How a nanobody meets a gas vesicle protein, one mutation at a time

The surface this binder covers is a mixed one. Two helices supply greasy leucine and alanine side chains ringed by acidic and basic ones, and nearby loops add a proline, a methionine, a tyrosine and several arginines. A good partner has to bury the greasy parts and answer the charges around them.

The target is a GvpL/GvpF family gas vesicle protein from an unclassified Rhodococcus, and the sequence shown may be one domain of it. The binder is a nanobody, a single antibody domain that binds mainly through three loops, CDR1, CDR2 and CDR3. Structures and outcomes alike are computed, by a model that scores predicted interfaces; nothing here was measured.

Target sequence: MRTIVTNTGTWVYAVVGDGPIDADLPPGVAGERVRVIEAAGLTAVVGSVPFDTFGDEALHRNLEKADWLDDVARVHDGVVGAVAHTADTVPMRLATVYSDDDHVRATLSARRTAFDTALRRIAGRAEWGVRGRYVVAS
Starting binder sequence: EVKLVESGGGLVQPGGSLRLSCAASGSDSSMSQMGWYRQTPGKQRDLVADIYKSGSTNYGDSVKGRFTISRDNTKNTVYLQMNSLKPEDTAVYYCYGLDRRVRLYWGQGTQVTVSS

Predicted structure:
């Protein structure tokens, strides 16, 4: 069976410091279960999204429609808000999509110092965005 | 509360140029994304162009090569330079912005009319 080849990408909602997220998180932008992945002492809040809707070309076309933008922005903000109730949180820009979880882990490792700095400056409300592969608007 | 203030709309002849501006003001008005959608008669509201705080841009297919989006992060202002205007560019142009918490804001819209 071809189960090791997925037709999904990884949408990133936020990055938090190490530790469990003890929250009942709402569904993500594709209605998916919001989950976490860890690397370099950081935790990314993510969801699996289908490439037929969230792949580079499809995502670009969908973001061209104002109603679609309204819907995904609302859902994304809802996830970030829920996480922020329980942890110091660096929100990600809308439409931060990676080809898979390993690319997200690589980004956490490569940008660890920048994320650590942003997390220490939570009282300053520092904004932090990370570009990924397959992102049409980042 | 964030407010988006648009300016620069108007009437212009085919082949002409026009520059739209949109400034974000209010508490926490630093926008992670800003840009423009337009609504043409009989059509849905569609992306014209947007720009991230980083400077990355996206353009709708029908305006690529003719329109240029830019932003001044110190003024929280986005600009749309529209060159080689065509009658099909006639629309209401809506400024939009996403703040750092991914809250979405819309301007009131400004009319652009391209006619001889």
């Amino acid at each position: 069976m071809r189960t090791i080849v997925t037709n999904t990408g990884t949408w990133v909602y936020a990055v938090v410091g190490d530790g469990p997220i003890d929250a009942d998180l709402p569904p993500g932008v594709a209605g998916e279960r919001v989950r976490v992945i860890e690397a370099a002492g950081l935790t990314a809040v993510v969801g699996s999204v289908p490439f037929d809707t969230f792949g580079d070309e499809a995502l670009h076309r969908n973001l061209e429609k104002a109603d679609w933008l309204d819907d995904v922005a609302r859902v994304h903000d809802g996830v970030v808000g829920a996480v922020a109730h329980t942890a110091d949180t660096v929100p990600m820009r809308l439409a931060t999509v990676y080809s898979d979880d390993d690319h997200v882990r690589a980004t956490l490792s490569a940008r660890r110092t920048a994320f650590d700095t942003a997390l220490r400056r939570i009282a300053g409300r520092a904004e932090w965005g990370v570009r990924g592969r397959y992102v049409v608007a980042s | 509360e964030v407010k988006l203030v648009e300016s620069g709309g108007g009437l212009v002849q085919p082949g002409g140029s026009l520059r739209l501006s949109c400034a974000a003001s209010g508490s926490d008005s630093s926008m992670s994304q800003m840009g423009w959608y337009r609504q043409t008669p009989g059509k849905q509201r569609d992306l014209v162009a947007d720009i991230y705080k980083s400077g990355s841009t996206n353009y709708g297919d029908s305006v690529k090569g003719r329109f240029t989006i830019s932003r001044d992060n110190t003024k929280n202002t986005v600009y749309l330079q529209m060159n080689s205007l065509k009658p099909e560019d006639t629309a209401v142009y809506y400024c939009y912005g996403l703040d750092r918490r991914v809250r979405l804001y819309w301007g009131q819209g400004t009319q652009v009319t391209v006619s001889s």

Residues are numbered sequentially along each chain, not by an antibody scheme.

In the starting model, the binder's CDR3 puts Tyr96 and Leu104 against the target's Leu69, and Leu98 and Val102 against its Leu94. Tyr52 in CDR2 rests on the target's Arg93. The framework contributes too: Tyr37 and Leu47 sit along Glu64, Asp46 forms a salt bridge with Lys65, and Trp106 hydrogen-bonds to Asp70. This design is the first reference. Each mutant is compared with the reference of the moment, and replaces it only if predicted to be better.

Problem: Rate Y96R/L98G, two mutations in CDR3: helps, hurts, or neutral?

Solution: Hurts, according to the model, so the reference stays. Tyr96 covers the target's Leu69 and Leu98 covers its Leu94. With arginine and glycine there, the model no longer settles on a reliable binding pose. A likely reason is that a charged side chain and a missing one are poor substitutes for two greasy contacts, though the pair can't show which mutation matters more.

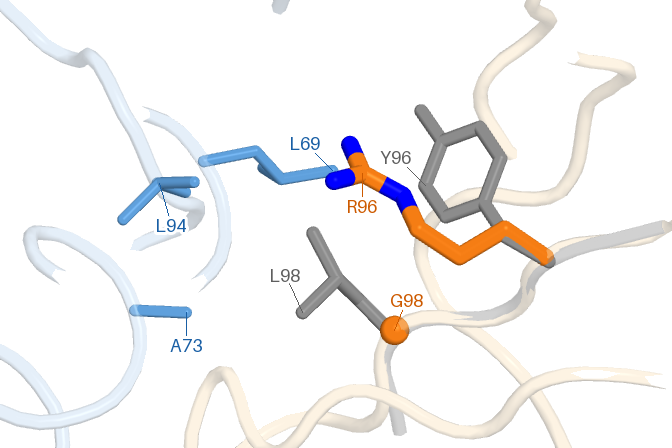
Y96R/L98G laid onto the earlier design's pose, near target residues Leu69, Ala73 and Leu94, with the old side chains gray, the new ones orange and the target's residues blue. Here and below, any dashes link polar atoms that lie close in one sampled model; the description keeps to bonds found in a majority of the models.

Problem: What happens to affinity for the target when S54R, in CDR2, and L98I, in CDR3, are introduced into the binder together?

Solution: Predicted affinity falls, and the reference is kept. Ser54 has no steady contact to lose, while Leu98 packs against the target's Leu94. The mutant's pose is too uncertain to read new contacts from. Either the added positive charge or the reshaped greasy side chain could be responsible.

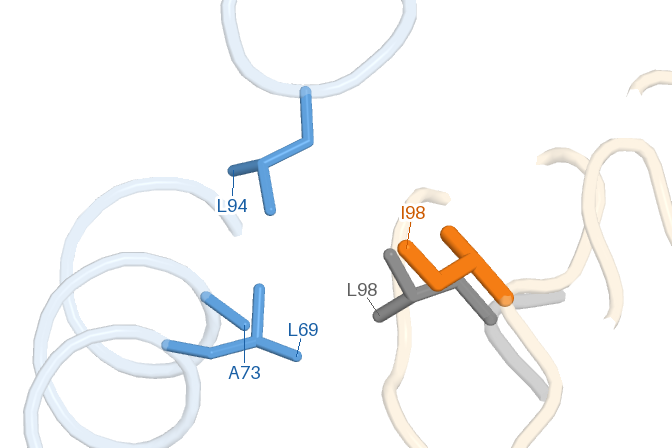
The L98I mutation, with target residues Leu69, Ala73 and Leu94.

Problem: Would you expect L98I, now on its own, to loosen this binder's hold on the target?

Solution: Yes, the model expects it to loosen, and the reference doesn't change. Leucine and isoleucine are equally greasy and equal in size, but they branch differently. The inference is that the contact with the target's Leu94 depends on shape as well as greasiness. The mutation is unfavorable without S54R, which leaves the effect of S54R itself unknown.

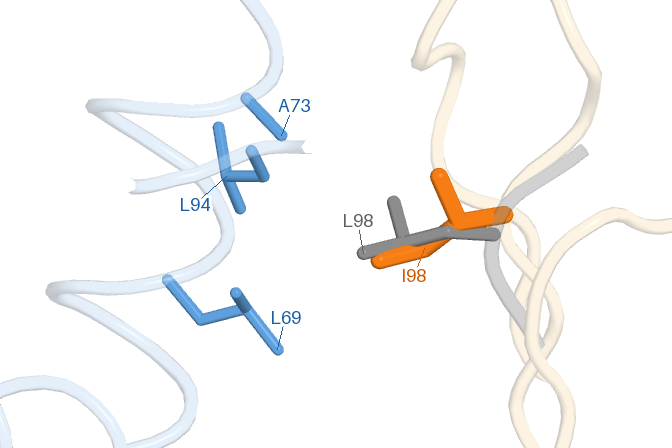
The single mutation L98I beside target residues Leu69, Ala73 and Leu94.

Problem: Rate G55D, in CDR2, combined with V102Y, in CDR3: helps, hurts, or neutral?

Solution: Helps, in the model's ranking, and this mutant becomes the reference. Val102 touched the target's His76 and Leu94; Tyr102 lies instead against Pro91, Met92 and Arg93. The pose shifts, bringing the binder's Arg100 to Val136, Arg101 to Tyr134 and Arg103 to Asp77. A larger aromatic side chain plausibly suits that loop, but Asp55, which makes no steady contact, came along too, so the credit can't be divided.

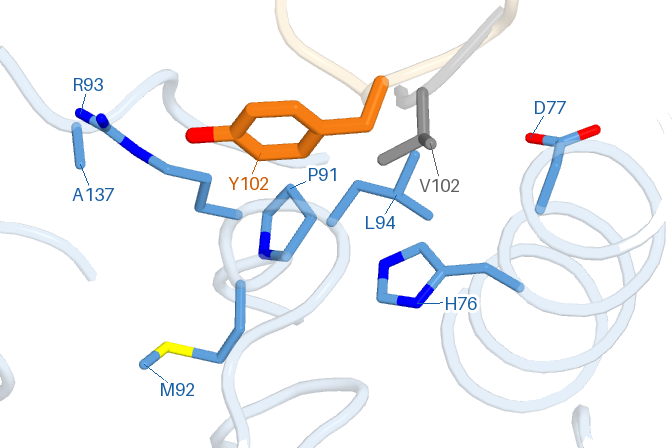
V102Y and the target residues around it: His76, Asp77, Pro91, Met92, Arg93, Leu94 and Ala137.

Problem: What happens to affinity for the target when S32D, in CDR1, and K53S, in CDR2, are introduced into the binder?

Solution: Affinity rises, by prediction, and the double mutant is carried forward. Ser32 made no steady contact, whereas Asp32 forms a salt bridge with the target's Arg93. Lys53 only grazed Val136, and Ser53 gives up even that. The new pairing of opposite charges is the likeliest reason, although the two mutations were not tested apart.

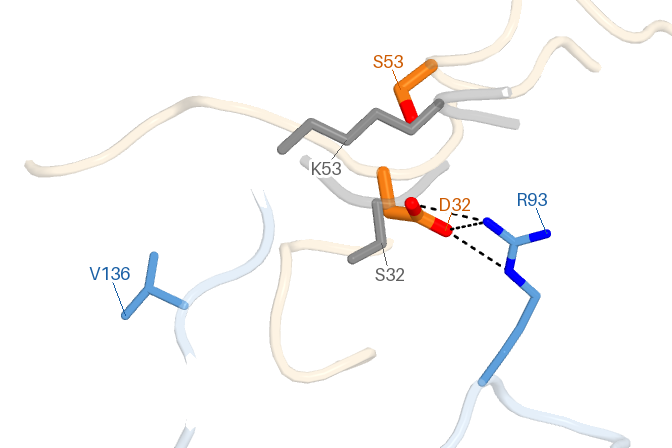
S32D and K53S, with target residues Arg93 and Val136.

Problem: Would you expect R101N, in CDR3, to loosen this binder's hold on the target?

Solution: Yes, it loosens in the model, and the reference remains. Arg101 has a salt bridge with the target's Asp77 and lies against Tyr134, but it also sits near the like-charged Arg131. Asn101 keeps only the tyrosine contact, while the binder's Arg103 takes up a salt bridge with Asp77. Losing a positive charge beside an acidic residue may cost something, but with Arg103 stepping in, the contacts only partly explain the drop.

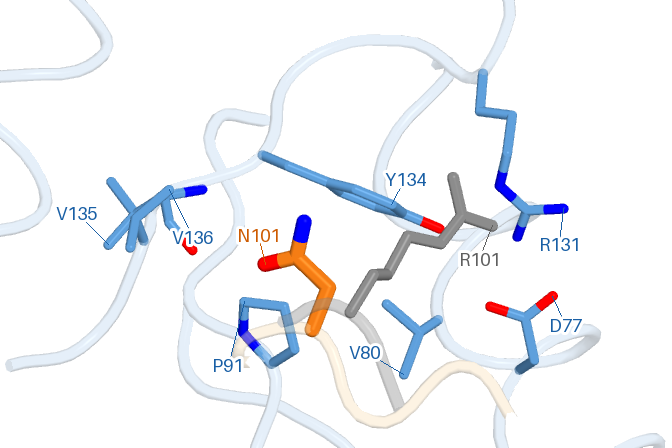
R101N among target residues Asp77, Val80, Pro91, Arg131, Tyr134, Val135 and Val136.

Problem: Rate Y96I, in CDR3: helps, hurts, or neutral?

Solution: Hurts, and by a large margin in the prediction; the reference holds its place. Tyr96 packs on the target's Leu69. Isoleucine is greasy too, yet the model can't place the mutant with confidence. Being greasy is apparently not enough here, and the size or aromatic ring of tyrosine probably matters.

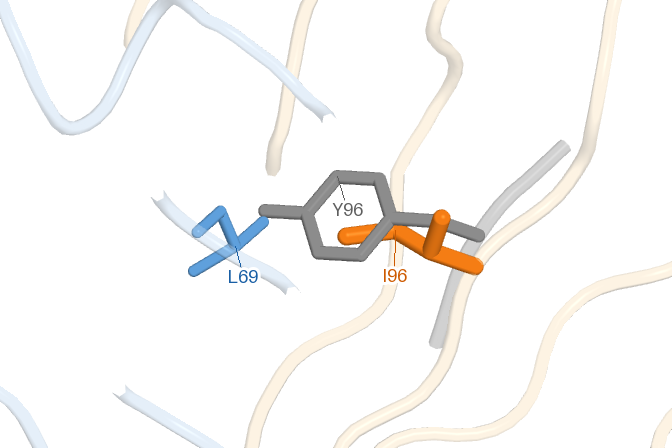
Y96I beside the target's Leu69.

Problem: What happens to affinity for the target when Y59F, at the end of CDR2, is introduced into the binder?

Solution: Affinity rises in the model, and Phe59 joins the reference. The mutation removes a single hydroxyl group. Tyr59 had no steady contact, and Phe59 makes only a glancing one with the target's Glu64, while the binder's Gln44 loses its contact with Lys65. Nothing in those contacts accounts for the gain, so its cause stays open.

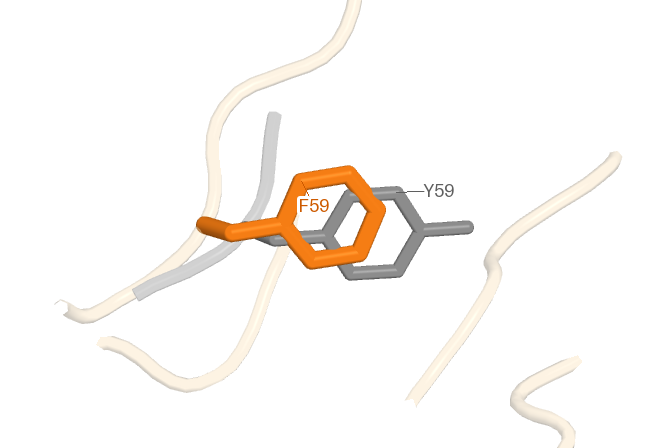
Y59F in the binder, with no target residue close enough to be drawn.

Problem: Would you expect D28I, in CDR1, together with Y102W, in CDR3, to loosen this binder's hold on the target?

Solution: Yes, it loosens greatly by the model's estimate, and the reference is retained. Asp28 has no steady contact, but Tyr102 covers the target's Pro91, Met92 and Arg93. The mutant yields no dependable pose. Tryptophan is bulkier than tyrosine and may not fit the same space, but swapping a charged residue for a greasy one at position 28 could also be to blame.

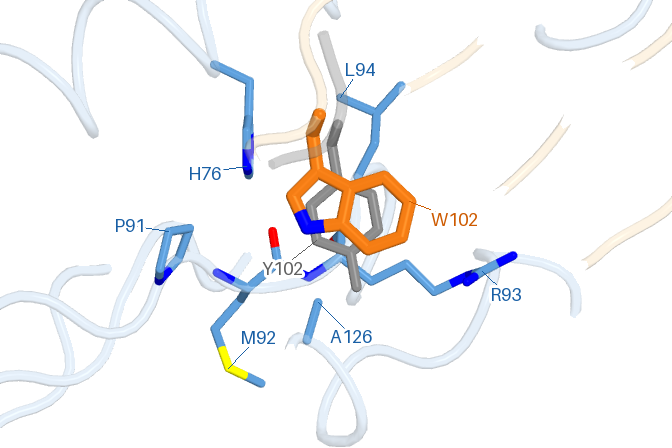
Y102W near target residues His76, Pro91, Met92, Arg93, Leu94 and Ala126.

Problem: Rate Y96M, in CDR3: helps, hurts, or neutral?

Solution: Hurts badly, the model predicts, so the reference stands. Methionine is long, flexible and greasy, but it has no ring to lay against the target's Leu69, and the predicted complex loses its definition. Together with the isoleucine result, this suggests that the aromatic ring of Tyr96 is what the position needs.

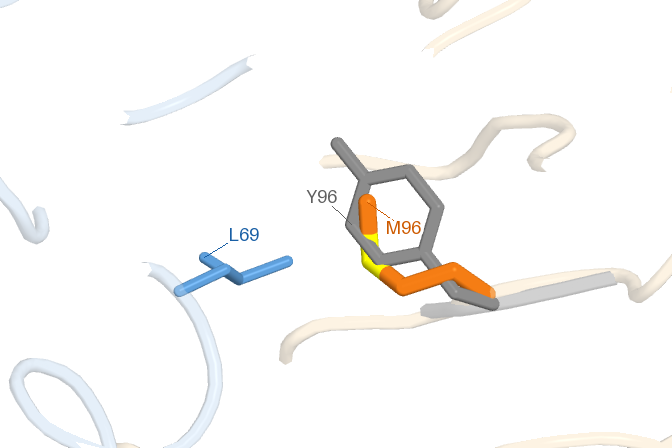
Y96M laid onto the earlier design's pose, with the target's Leu69.

Problem: What happens to affinity for the target when R103G, in CDR3, is introduced into the binder?

Solution: Predicted affinity falls steeply, and the reference goes on unaltered. Arg103 lies against the target's Asp77. Glycine has no side chain, so both the bulk and the positive charge facing that acidic residue disappear, which probably explains why the model can't find a trustworthy pose.

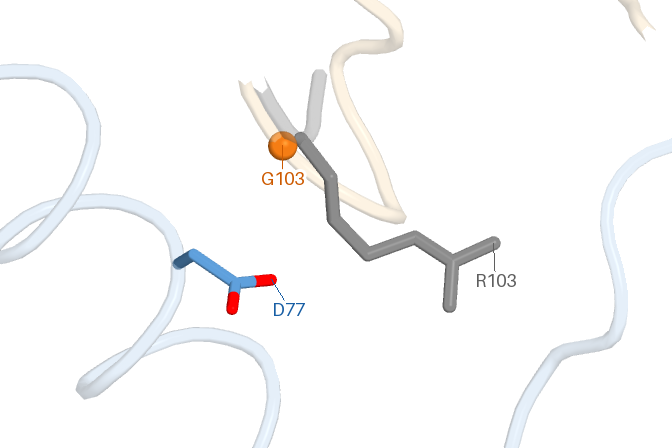
R103G laid onto the earlier design's pose, with the target's Asp77.

Problem: Would you expect R103Y, at the same CDR3 position, to loosen this binder's hold on the target?

Solution: Yes, it loosens severely in the prediction, and the reference is unchanged. Tyrosine restores bulk but not charge, and again no convincing pose emerges. Since neither glycine nor tyrosine is tolerated, the positive charge opposite the target's Asp77 looks like the important feature.

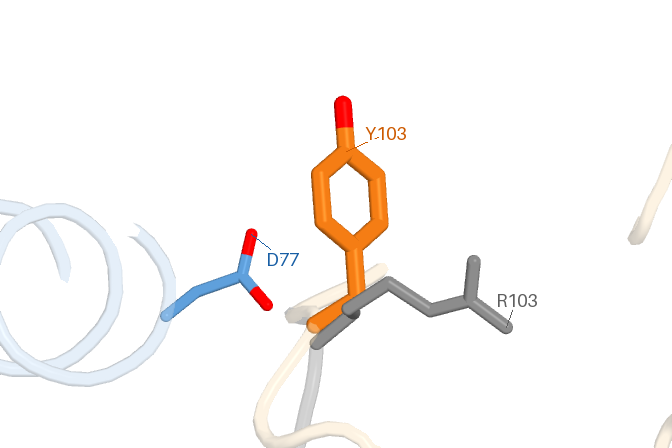
R103Y laid onto the earlier design's pose, with the target's Asp77.

Problem: Rate Y52H/S53P, two neighboring mutations in CDR2: helps, hurts, or neutral?

Solution: Hurts, says the model, and the reference is kept. Tyr52 packs firmly on the target's Arg93, whereas His52 just brushes it. Position 53 has a slight contact with Arg93 both before and after. The smaller histidine ring probably covers the arginine less well, though the rigid proline next door may contribute.

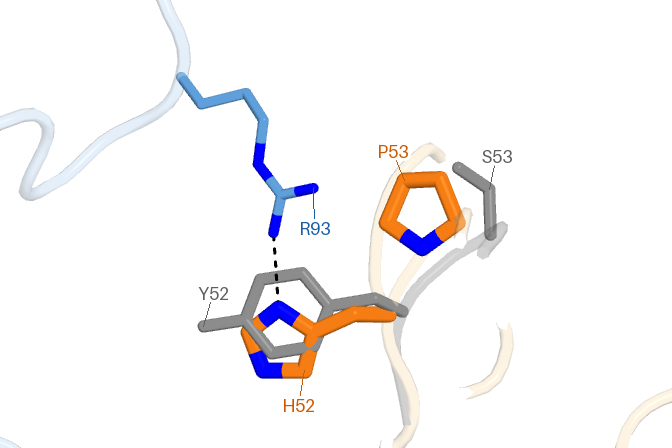
Y52H and S53P beside the target's Arg93.

Problem: What happens to affinity for the target when Y52F, in CDR2, is introduced into the binder?

Solution: Affinity falls sharply in the model, so Tyr52 stays in the reference. Phenylalanine keeps the ring and drops only the hydroxyl, yet the pose becomes unreliable. The polar hydroxyl seems to matter near the target's Arg93, but the reference shows no hydrogen bond there, so the contacts don't fully explain so large a loss.

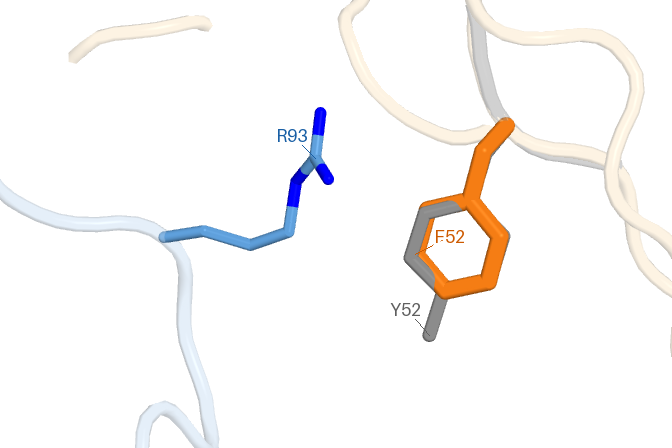
Y52F laid onto the earlier design's pose, with the target's Arg93.

Problem: Would you expect D99N, in CDR3, to loosen this binder's hold on the target?

Solution: No, the model has it tightening, and the mutant becomes the reference. Position 99 has no steady contact before or after. The pose shifts, though: the binder's Arg103 adds a salt bridge to its packing on the target's Asp77, and Gln44 regains its contact with Lys65. Removing a negative charge from the loop may leave Arg103 freer to pair with Asp77, which is an inference.

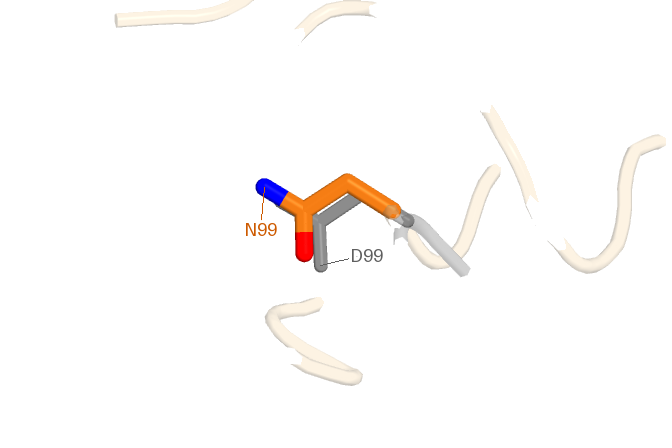
D99N in the binder, with no target residue close enough to be drawn.

Problem: Rate L98I, the earlier CDR3 mutation, now in the newer reference: helps, hurts, or neutral?

Solution: Hurts again, in the model's view, and the reference keeps Leu98. This time the pose can be read: it shifts, and Ile98 only skims the target's Leu94, where Leu98 packed well. That fits the earlier inference that leucine's shape suits this contact better.

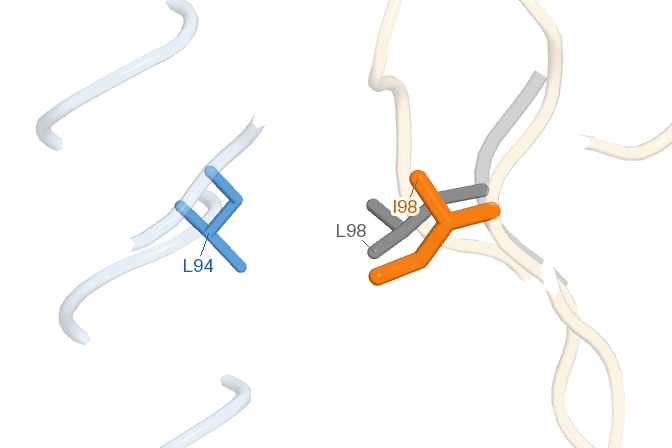
L98I beside the target's Leu94.

Problem: What happens to affinity for the target when N58S, in CDR2, is introduced into the binder?

Solution: Affinity falls, by prediction, and the reference remains as it was. Neither Asn58 nor the smaller Ser58 has a steady contact with the target, so the interface offers no explanation.

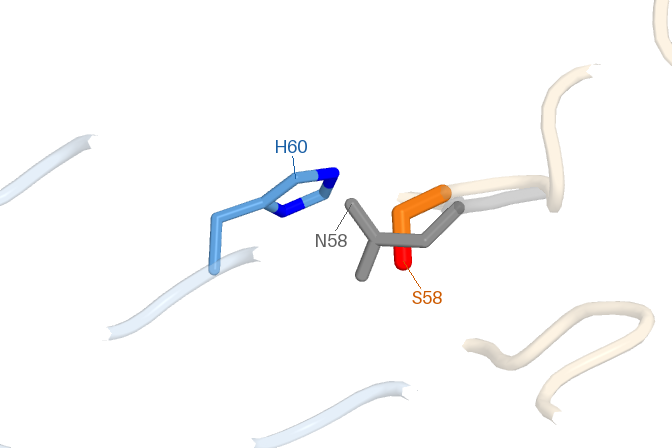
N58S, with the target's His60.

The best design overall is therefore the D99N mutant, which carries S32D, K53S, G55D, Y59F, D99N and V102Y. It is predicted to be far better than the starting design.

Final binder sequence: EVKLVESGGGLVQPGGSLRLSCAASGSDSSMDQMGWYRQTPGKQRDLVADIYSSDSTNFGDSVKGRFTISRDNTKNTVYLQMNSLKPEDTAVYYCYGLNRRYRLYWGQGTQVTVSS

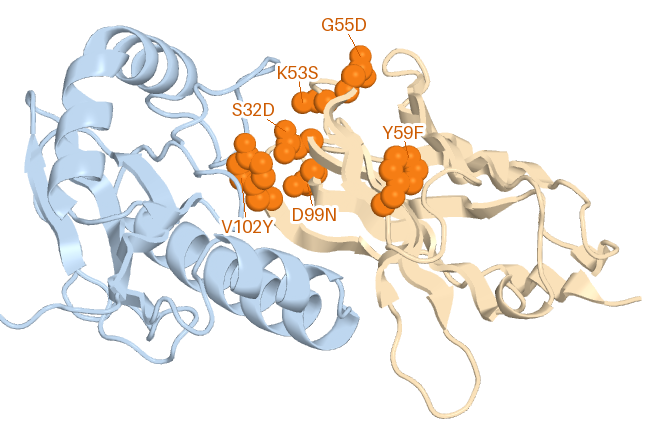
The whole final complex, with the target pale blue, the binder pale orange and the side chains that differ from the start shown as orange spheres.

What does this target want from a binder? The predictions favor a greasy center with charges placed around it. Position 96 needs tyrosine against the target's Leu69; isoleucine and methionine both fail badly, and arginine fares poorly in a pair. Position 98 prefers leucine against Leu94, and isoleucine is worse in both backgrounds. Leu104 and Trp106 extend this greasy center in the final model, with Trp106 also hydrogen-bonding to Asp70, but neither was varied.

Around that center, position 103 favors arginine facing the target's Asp77, and losing its charge is very costly. Arginine is also preferred over asparagine at position 101. Asp32 pairs with the target's Arg93, and Tyr52 packs on the same residue; phenylalanine and, in a pair, histidine do worse at 52. Tyrosine at 102 looks well suited to the loop of Pro91, Met92 and Arg93, while tryptophan is doubtful. The evidence for Asp32 and for both residues at 102 comes only from paired mutations.

Framework residues Tyr37, Gln44, Arg45 and Leu47 hold the stretch from Leu63 to Leu69, and were never tested. Finally, positions without steady contacts still count: Phe59 and Asn99 are favored and Ser58 is not, for reasons the contacts leave partly or wholly open. The predictions advise against trimming the central side chains, removing the arginine that faces Asp77, or assuming that a similar greasy residue will do.